A leucine sits midway along a helical stretch of the target, with hydrophobic neighbors on one side and a pair of lysines on the other. The target is the sulfur reduction protein DsrE from Flavobacteriaceae, or possibly one domain of it, and its partner is a helical minibinder of 77 residues.

Target sequence: MKTPIHYITILGLVLLSTITLHAQHVNPEKHNYFILSKNIQQLKPITITAHALAEEDPKNHGELHVVFCGKTVRDIPGSAFFNQLLEDSKSAPIKIFVCGLSLKKFNVTPDNLPENIKVIDNGILYALQMKKQGFITLTI

Starting binder: MLEELREILEELRESNPEGYEFFRQVVQAVLFLLENGGSAEEVEEALELAEDMVPDDDEVEEAFEEVVEIFRDYVAQ

Predicted complex (target, then binder):
């Protein structure tokens, strides 16, 4: 791996110069959505919303991403209620993530997460990248 | 700005590796925002999101206040 000093200095300078080169262009005719949520129980209304958005204009519907951040991540491991919400969400076109910064803050081991949740190391950066790609963003 | 941020991160890397990783990711996110024309208001929003995730550690909390002030000073210019 790279040394932390060279990583920070090079990454800072490289990020300043290469972020514009690696920015993905989102098809402006697709409707992409990003939701940041601090409450895992909101997966139920988010799933309902994902269905409604896809049904409203199916040929232009892109992606819906939800990221759970904050202390709510402590409620994920072993929750039969949330596992049911995850099962119900499989019929909707959504991608479900948790913020790695929150997992570390609240001492949740990624191995204790359900299999259909992915970890985003930096949920703050991810939200900004989605906004730059044209995602319609909502924080709830 | 960049030299001040680098100095804070290097000091944390030696004293507090988990705090270092947190700040590396926060700094990365805010620098991304600034490189893409982010407003002072958007920088504050990103820092408020990061504040909710600051580790419970006095050294890390103090460093976060320093990082916030560095970014605020930069966007106020």
């Amino acid at each position: 791996m790279k040394t932390p000093i060279h990583y920070i200095t090079i990454l800072g300078l490289v990020l300043l110069s290469t972020i514009t080169l690696h920015a993905q262009h989102v098809n402006p005719e697709k409707h992409n959505y990003f939701i940041l949520s601090k409450n895992i129980q909101q997966l139920k209304p988010i799933t309902i919303t994902a269905h409604a958005l896809a049904e409203e204009d199916p040929k232009n519907h892109g992606e819906l991403h939800v990221v759970f951040c904050g202390k709510t991540v402590r409620d994920i491991p072993g929750s039969a209620f949330f596992n049911q919400l995850l099962e119900d969400s499989k019929s909707a076109p959504i991608k479900i993530f948790v913020c790695g910064l929150s997992l570390k803050k609240f001492n949740v081991t990624p191995d204790n997460l359900p299999e259909n949740i992915k970890v985003i190391d930096n949920g703050i950066l991810y939200a900004l990248q989605m906004k730059k790609q044209g995602f319609i963003t909502l924080t709830i | 700005m960049l030299e001040e941020l680098r100095e804070i991160l290097e000091e944390l890397r030696e004293s507090n590796p988990e705090g270092y990783e947190f700040f590396r990711q926060v700094v990365q996110a805010v620098l991304f925002l600034l490189e893409n024309g982010g407003s002072a208001e958007e920088v504050e929003e990103a820092l408020e999101l990061a504040e909710d995730m600051v580790p419970d550690d006095d050294e890390v909390e103090e460093a976060f206040e320093e990082v916030v002030e560095i970014f605020r000073d930069y966007v106020a210019q």

Every complex described here is a computed model, and every binding outcome is a prediction drawn from such models rather than a measurement. Each variant is compared with the running best, initially the starting binder.

## Variant 1: Positions 13, 20 and 25

R13->M/Y20->W/Q25->T alters the binder's first and second helices. The starting binder cannot be placed reliably on the target, so the old residues have no assignable partners. The swaps are expected to reduce affinity. Placement stays uncertain, and no contacts explain the loss.

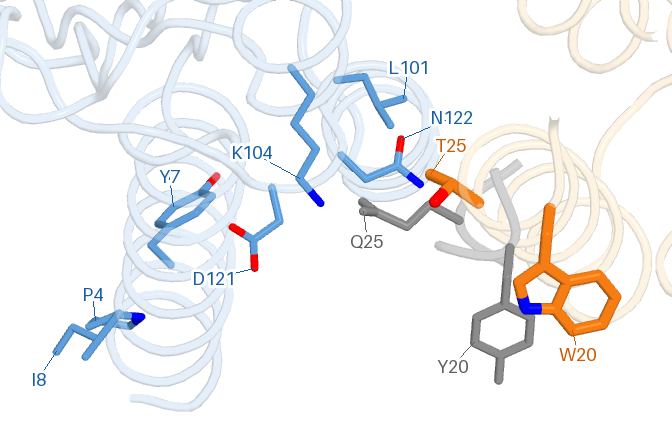
Q25->T and Y20->W, old side chains gray and new ones orange, with target residues including L101, D121 and N122 in blue. Here and below, any dashes link polar atoms that lie close in one sampled model; a bond that most other predictions lack is treated as absent in the text.

## Variant 2: Methionine at 25

Q25->M replaces the same glutamine, whose partners are unknown. This swap is expected to enhance affinity, and the variant becomes the running best. The binder now adopts a defined position, with M25 against target L101, D121 and N122 and a backbone hydrogen bond to N122. A flexible, nonpolar side chain probably covers this patch better than a polar one.

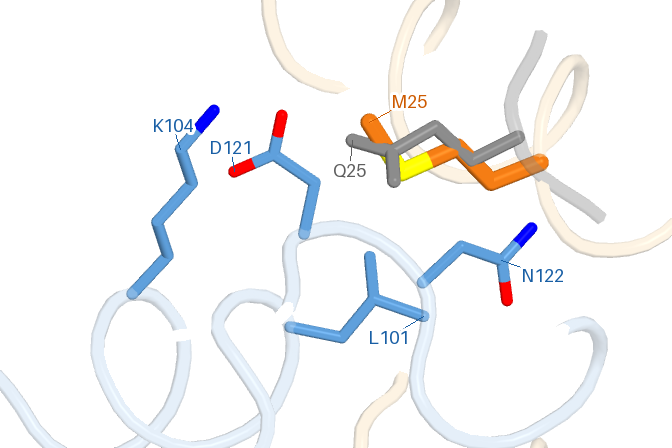
Q25->M with target L101, K104, D121 and N122.

## Variant 3: Positions 32, 36 and 56

F32->A/N36->D/D56->W changes the binder's second helix and a loop. F32 lies against target L125, L128, Q129 and K132, N36 hydrogen-bonds to target K132, and D56 forms a salt bridge with target K105. Reduced affinity is expected. The binder loses its defined position, though no single swap can be blamed.

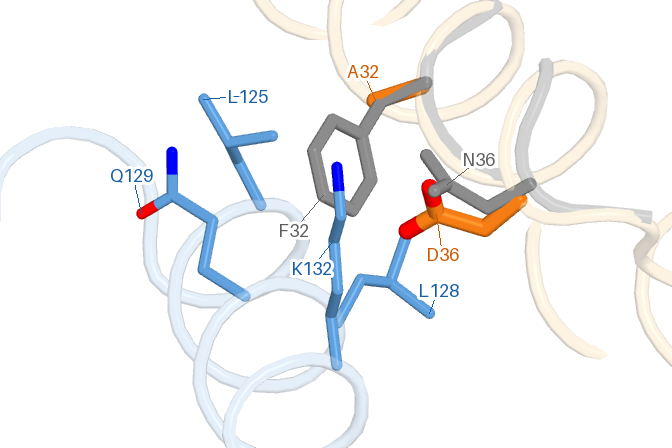
F32->A and N36->D, overlaid on the earlier pose, with target L125, L128, Q129 and K132.

## Variant 4: Leucine at 32

F32->L exchanges the ring spanning target L125, L128, Q129 and K132 for a smaller, branched group. It is expected to reduce affinity sharply. No dependable binding arrangement remains, suggesting that hydrophobicity alone is insufficient and that the ring's breadth matters.

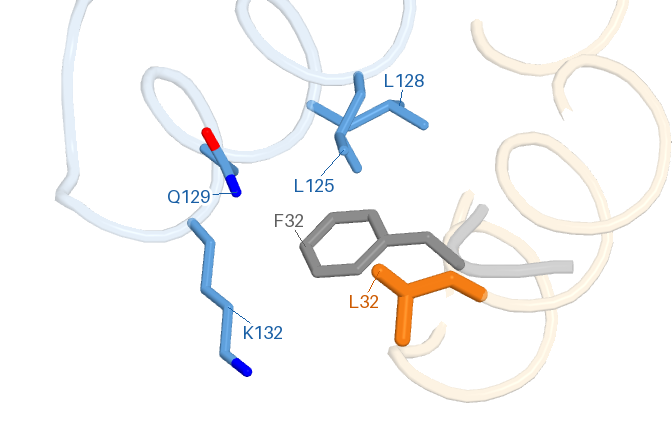
F32->L with target L125, L128, Q129 and K132.

## Variant 5: Tyrosine at 52

In the binder's third helix, D52->Y replaces an aspartate paired with target K38. A large reduction in affinity is expected, and the model no longer settles on a placement. Tyrosine cannot keep the salt bridge, and its bulk may also be hard to accommodate.

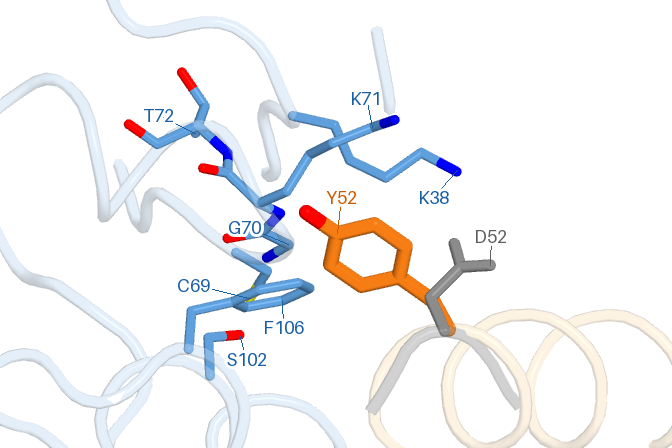
D52->Y, overlaid on the earlier pose, with target residues including K38, C69 and F106.

## Variant 6: Isoleucine at 55

P55->I changes a loop proline that only grazes target K105. The swap is expected to reduce affinity, and the binder's position becomes uncertain. So faint a contact explains little, but proline's restricted backbone may help shape the loop.

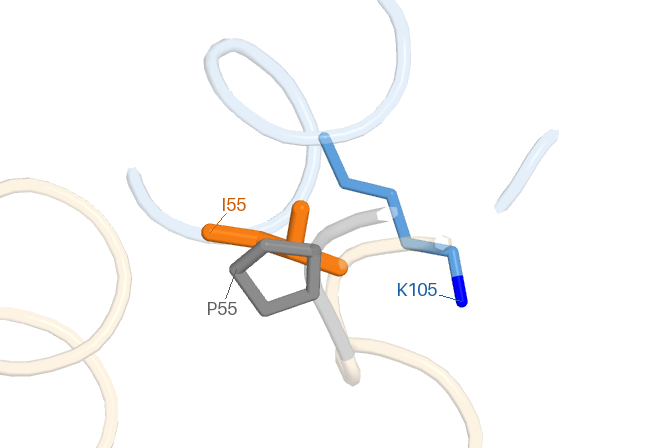
P55->I with target K105.

## Variant 7: Positions 29, 46 and 49

A29->E/A46->E/L49->K introduces charges around target I124. Binder A29 and L49 rest on that residue, A46 brushes it, and A29 also meets target L125. Together the swaps are expected to reduce affinity greatly. The complex loses its definition, plausibly because burying charges against hydrocarbon strips them of water without compensation.

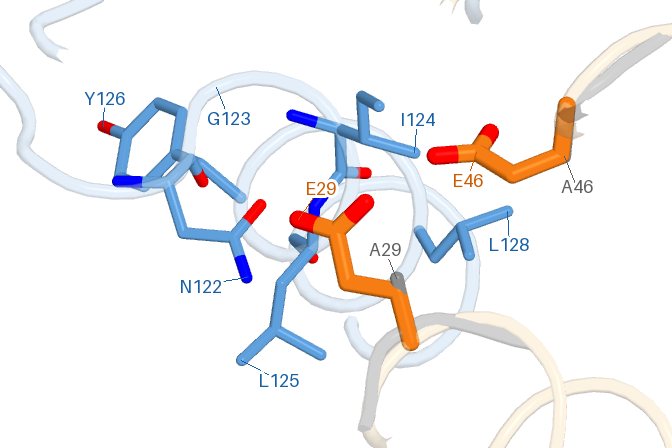
A29->E and A46->E, overlaid on the earlier pose, with target residues including I124, L125 and L128.

## Variant 8: Alanine at 33

L33->A trims a second-helix leucine that leans on target L128. The swap is expected to enhance affinity greatly, and it joins M25 in the running best. Alanine still reaches L128, so the smaller side chain may let the helices sit together more comfortably without giving up the contact.

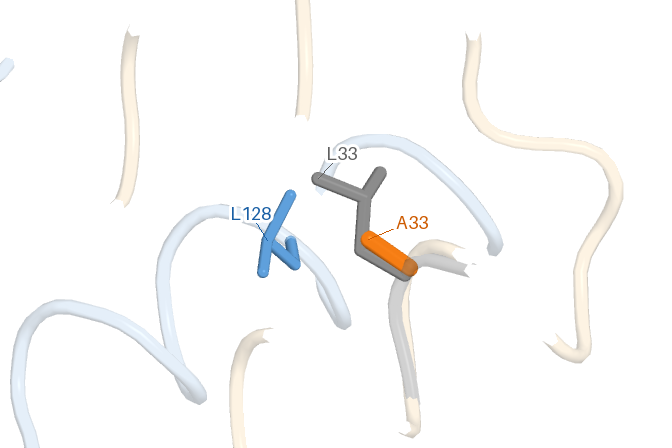
L33->A with target L128, the old binder overlaid on the new pose.

## Variant 9: Glutamine at 36

N36->Q lengthens an amide side chain that, in the current model, simply rests against target K132. The expected effect is reduced affinity. Glutamine keeps that contact and adds a hydrogen bond to the lysine, so the contacts do not account for the result.

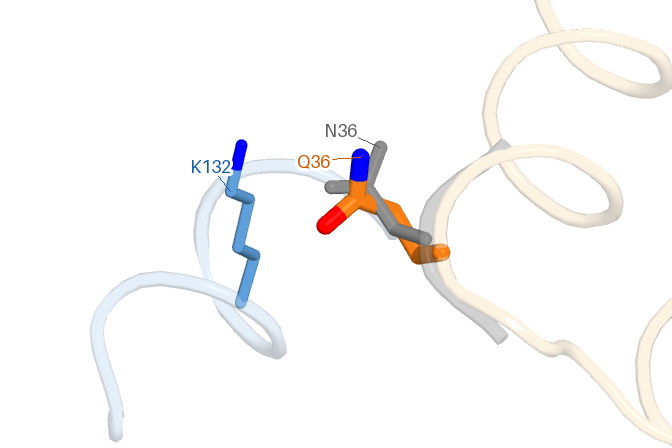
N36->Q with target K132.

## Variant 10: Valine at 32

F32->V puts a short, branched residue where the ring covers target L125, L128, Q129 and K132. This is expected to reduce affinity severely. As with leucine, the binder cannot be placed with confidence. Valine probably spans too little surface, and it is also less suited to a helix.

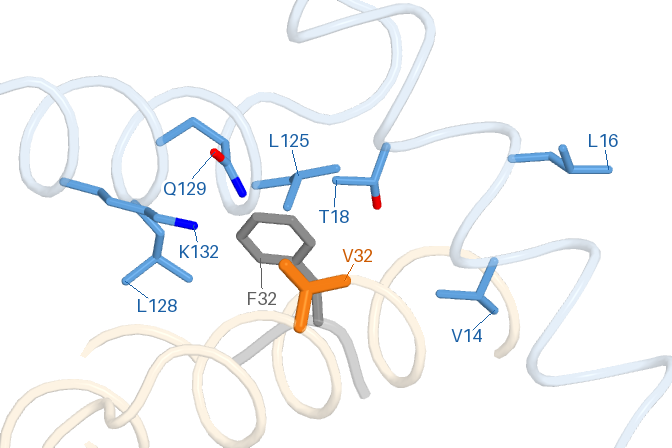
F32->V with target residues including L125, L128, Q129 and K132.

## Variant 11: Proline at 35

E35->P replaces a second-helix glutamate that has no consistent partner on the target. A steep reduction in affinity is expected. Proline finds no partner either, but it lacks a backbone amide hydrogen and probably distorts the helix carrying binder F32 and N36.

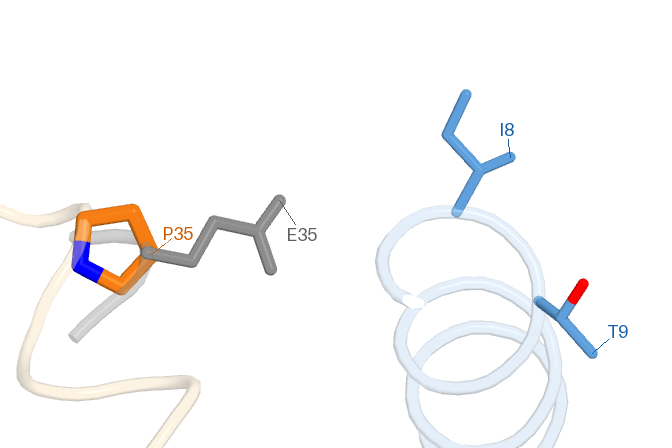
E35->P with target I8 and T9.

## Variant 12: Leucine at 25

M25->L changes the methionine lying against target L101, D121 and N122. It is expected to reduce affinity. Leucine retains the L101 and N122 contacts, including the backbone hydrogen bond, but misses D121. Methionine's longer, unbranched chain seems to fit this patch more fully.

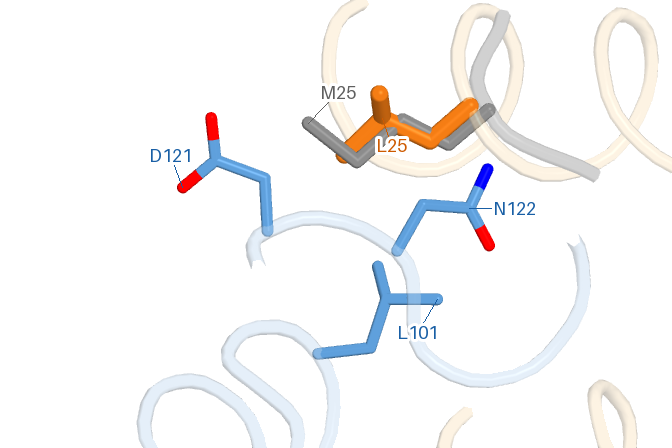
M25->L with target L101, D121 and N122.

## Variant 13: Aspartate at 42

E42->D shortens a third-helix acid that touches target L128 and forms a salt bridge with target K131. Enhanced affinity is expected, and the swap is carried forward. Aspartate stays paired with K131 while leaving L128. The shorter chain may make the same bridge with less loss of freedom, or ease crowding near the leucine.

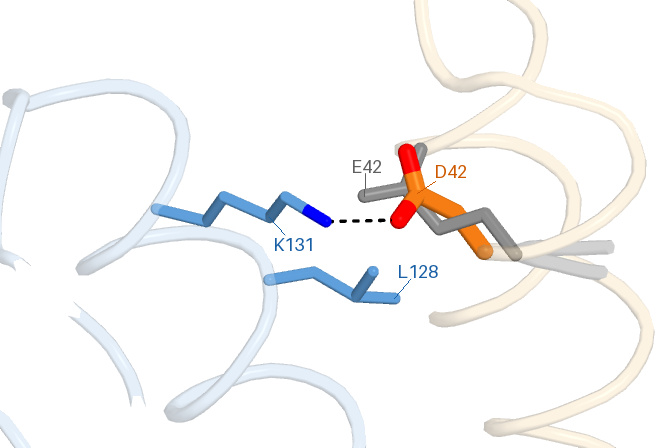
E42->D with target L128 and K131.

## Variant 14: Positions 23, 34 and 52

F23->I/L34->I/D52->E changes two residues without lasting target contacts, along with the acid paired with target K38. The combination is expected to enhance affinity and becomes the running best. Neither isoleucine engages the target consistently, while E52 keeps the salt bridge and also lies against K38. That added contact may help, but its effect cannot be separated from those of the other swaps.

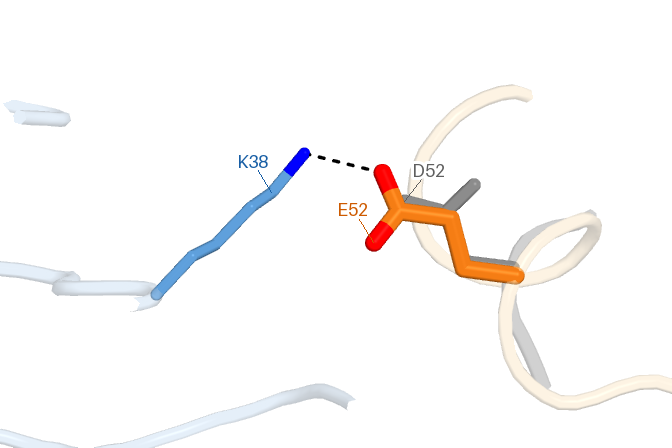
D52->E with target K38.

## Variant 15: Positions 33, 50 and 52

In A33->E/A50->K/E52->A, the outgoing residues respectively rest on target L128, skim target I124 and pair with target K38. The variant is expected to reduce affinity drastically, and no reliable complex emerges. Charges beside the hydrophobic patch and the missing salt bridge could each contribute.

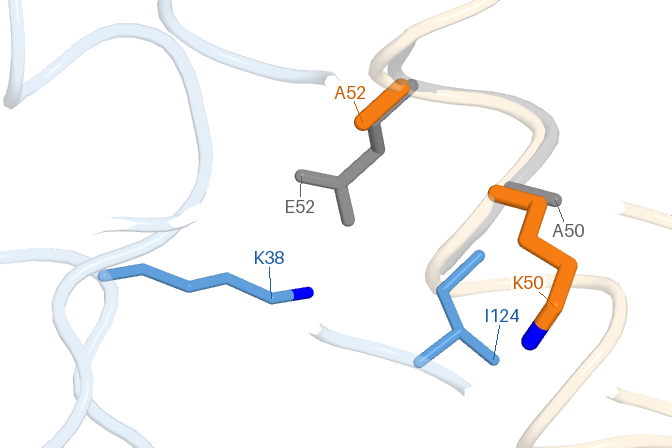
E52->A and A50->K, overlaid on the earlier pose, with target K38 and I124.

## Variant 16: Tyrosine at 56

D56->Y replaces the loop aspartate that forms a salt bridge with target K105. Expected affinity is essentially unchanged, so the running best keeps D56. Tyrosine lies against the lysine, and contact between ring and side chain may offset the lost charge pair.

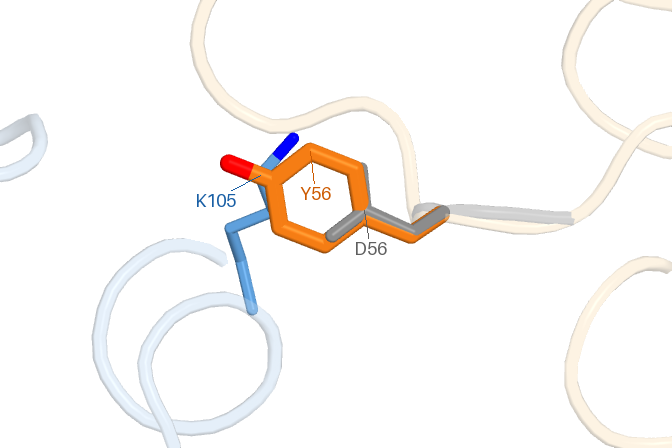
D56->Y with target K105, the old binder overlaid on the new pose.

## Variant 17: Arginine at 36

N36->R changes an asparagine that now both touches and hydrogen-bonds to target K132. The swap is expected to reduce affinity. Arginine stays in contact but loses the bond and brings like charges together. Since neutral glutamine also fares worse, extra length may be part of the cost.

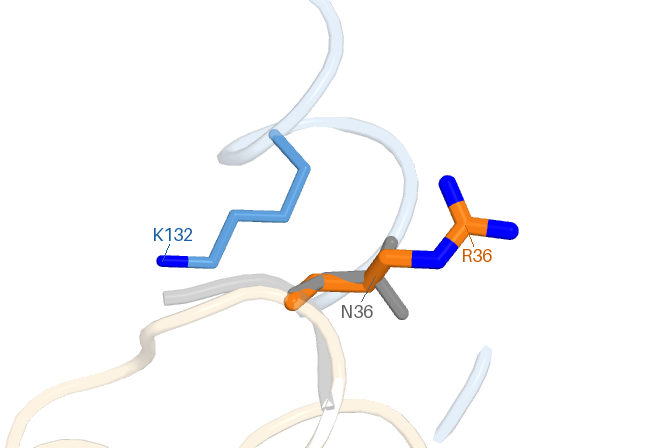
N36->R with target K132.

## Variant 18: Serine at 46

A46->S adds a hydroxyl to a residue in light contact with target I124 and L128. No appreciable change in affinity is expected, and A46 stays. Serine makes the same glancing contacts, suggesting room for a small polar group at the patch's edge.

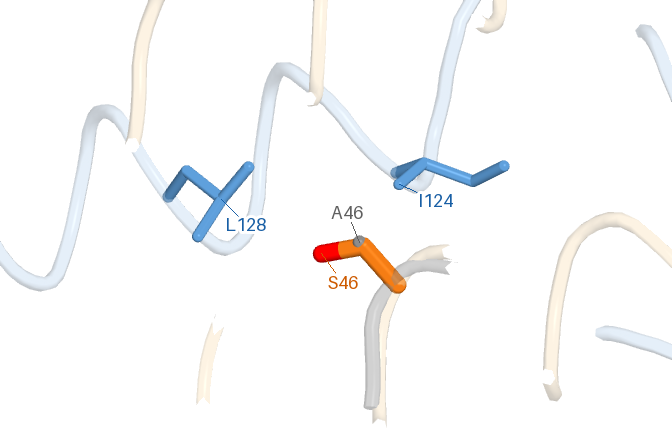
A46->S with target I124 and L128.

## The resulting design

The overall best is variant 14, which carries F23->I/Q25->M/L33->A/L34->I/E42->D/D52->E. Together these swaps are expected to enhance affinity greatly over the start, and the interface is modeled with confidence.

Final binder: MLEELREILEELRESNPEGYEFIRMVVQAVLFAIENGGSAEDVEEALELAEEMVPDDDEVEEAFEEVVEIFRDYVAQ

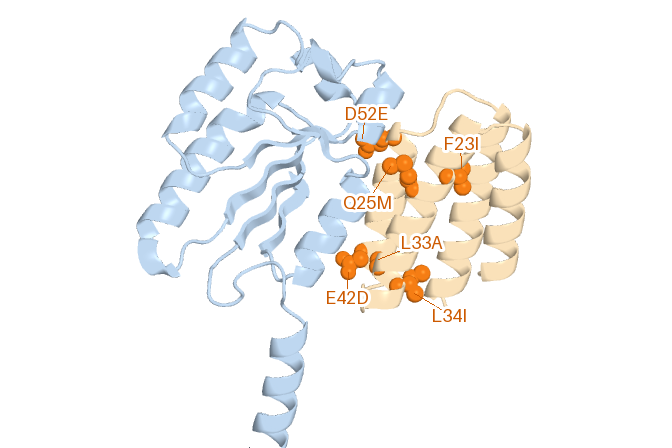
The final complex, with the target pale blue, the binder pale orange and side chains that differ from the start as orange spheres.

## What this target wants

The predictions favor a closely fitted nonpolar center over target I124, L125 and L128. On the binder, that means phenylalanine at 32 rather than a smaller aliphatic residue, but alanine rather than leucine at 33. Methionine is preferred at 25, where it reaches target L101, D121 and N122. Binder Q28, A29, L49 and M53 complete the modeled packing, and V54 makes a backbone hydrogen bond to target K105, although none of these is tested alone.

Around this center, the predictions favor partners for the target's lysines: aspartate at binder 42 for K131, an acid at 52 for K38, and a compact asparagine at 36 for K132. Binder position 56 is more permissive, with aspartate and tyrosine serving target K105 about equally.

The models disfavor proline at binder 35 within the second helix, isoleucine in place of the loop proline at 55, and combinations that put charged side chains against the target's hydrophobic patch.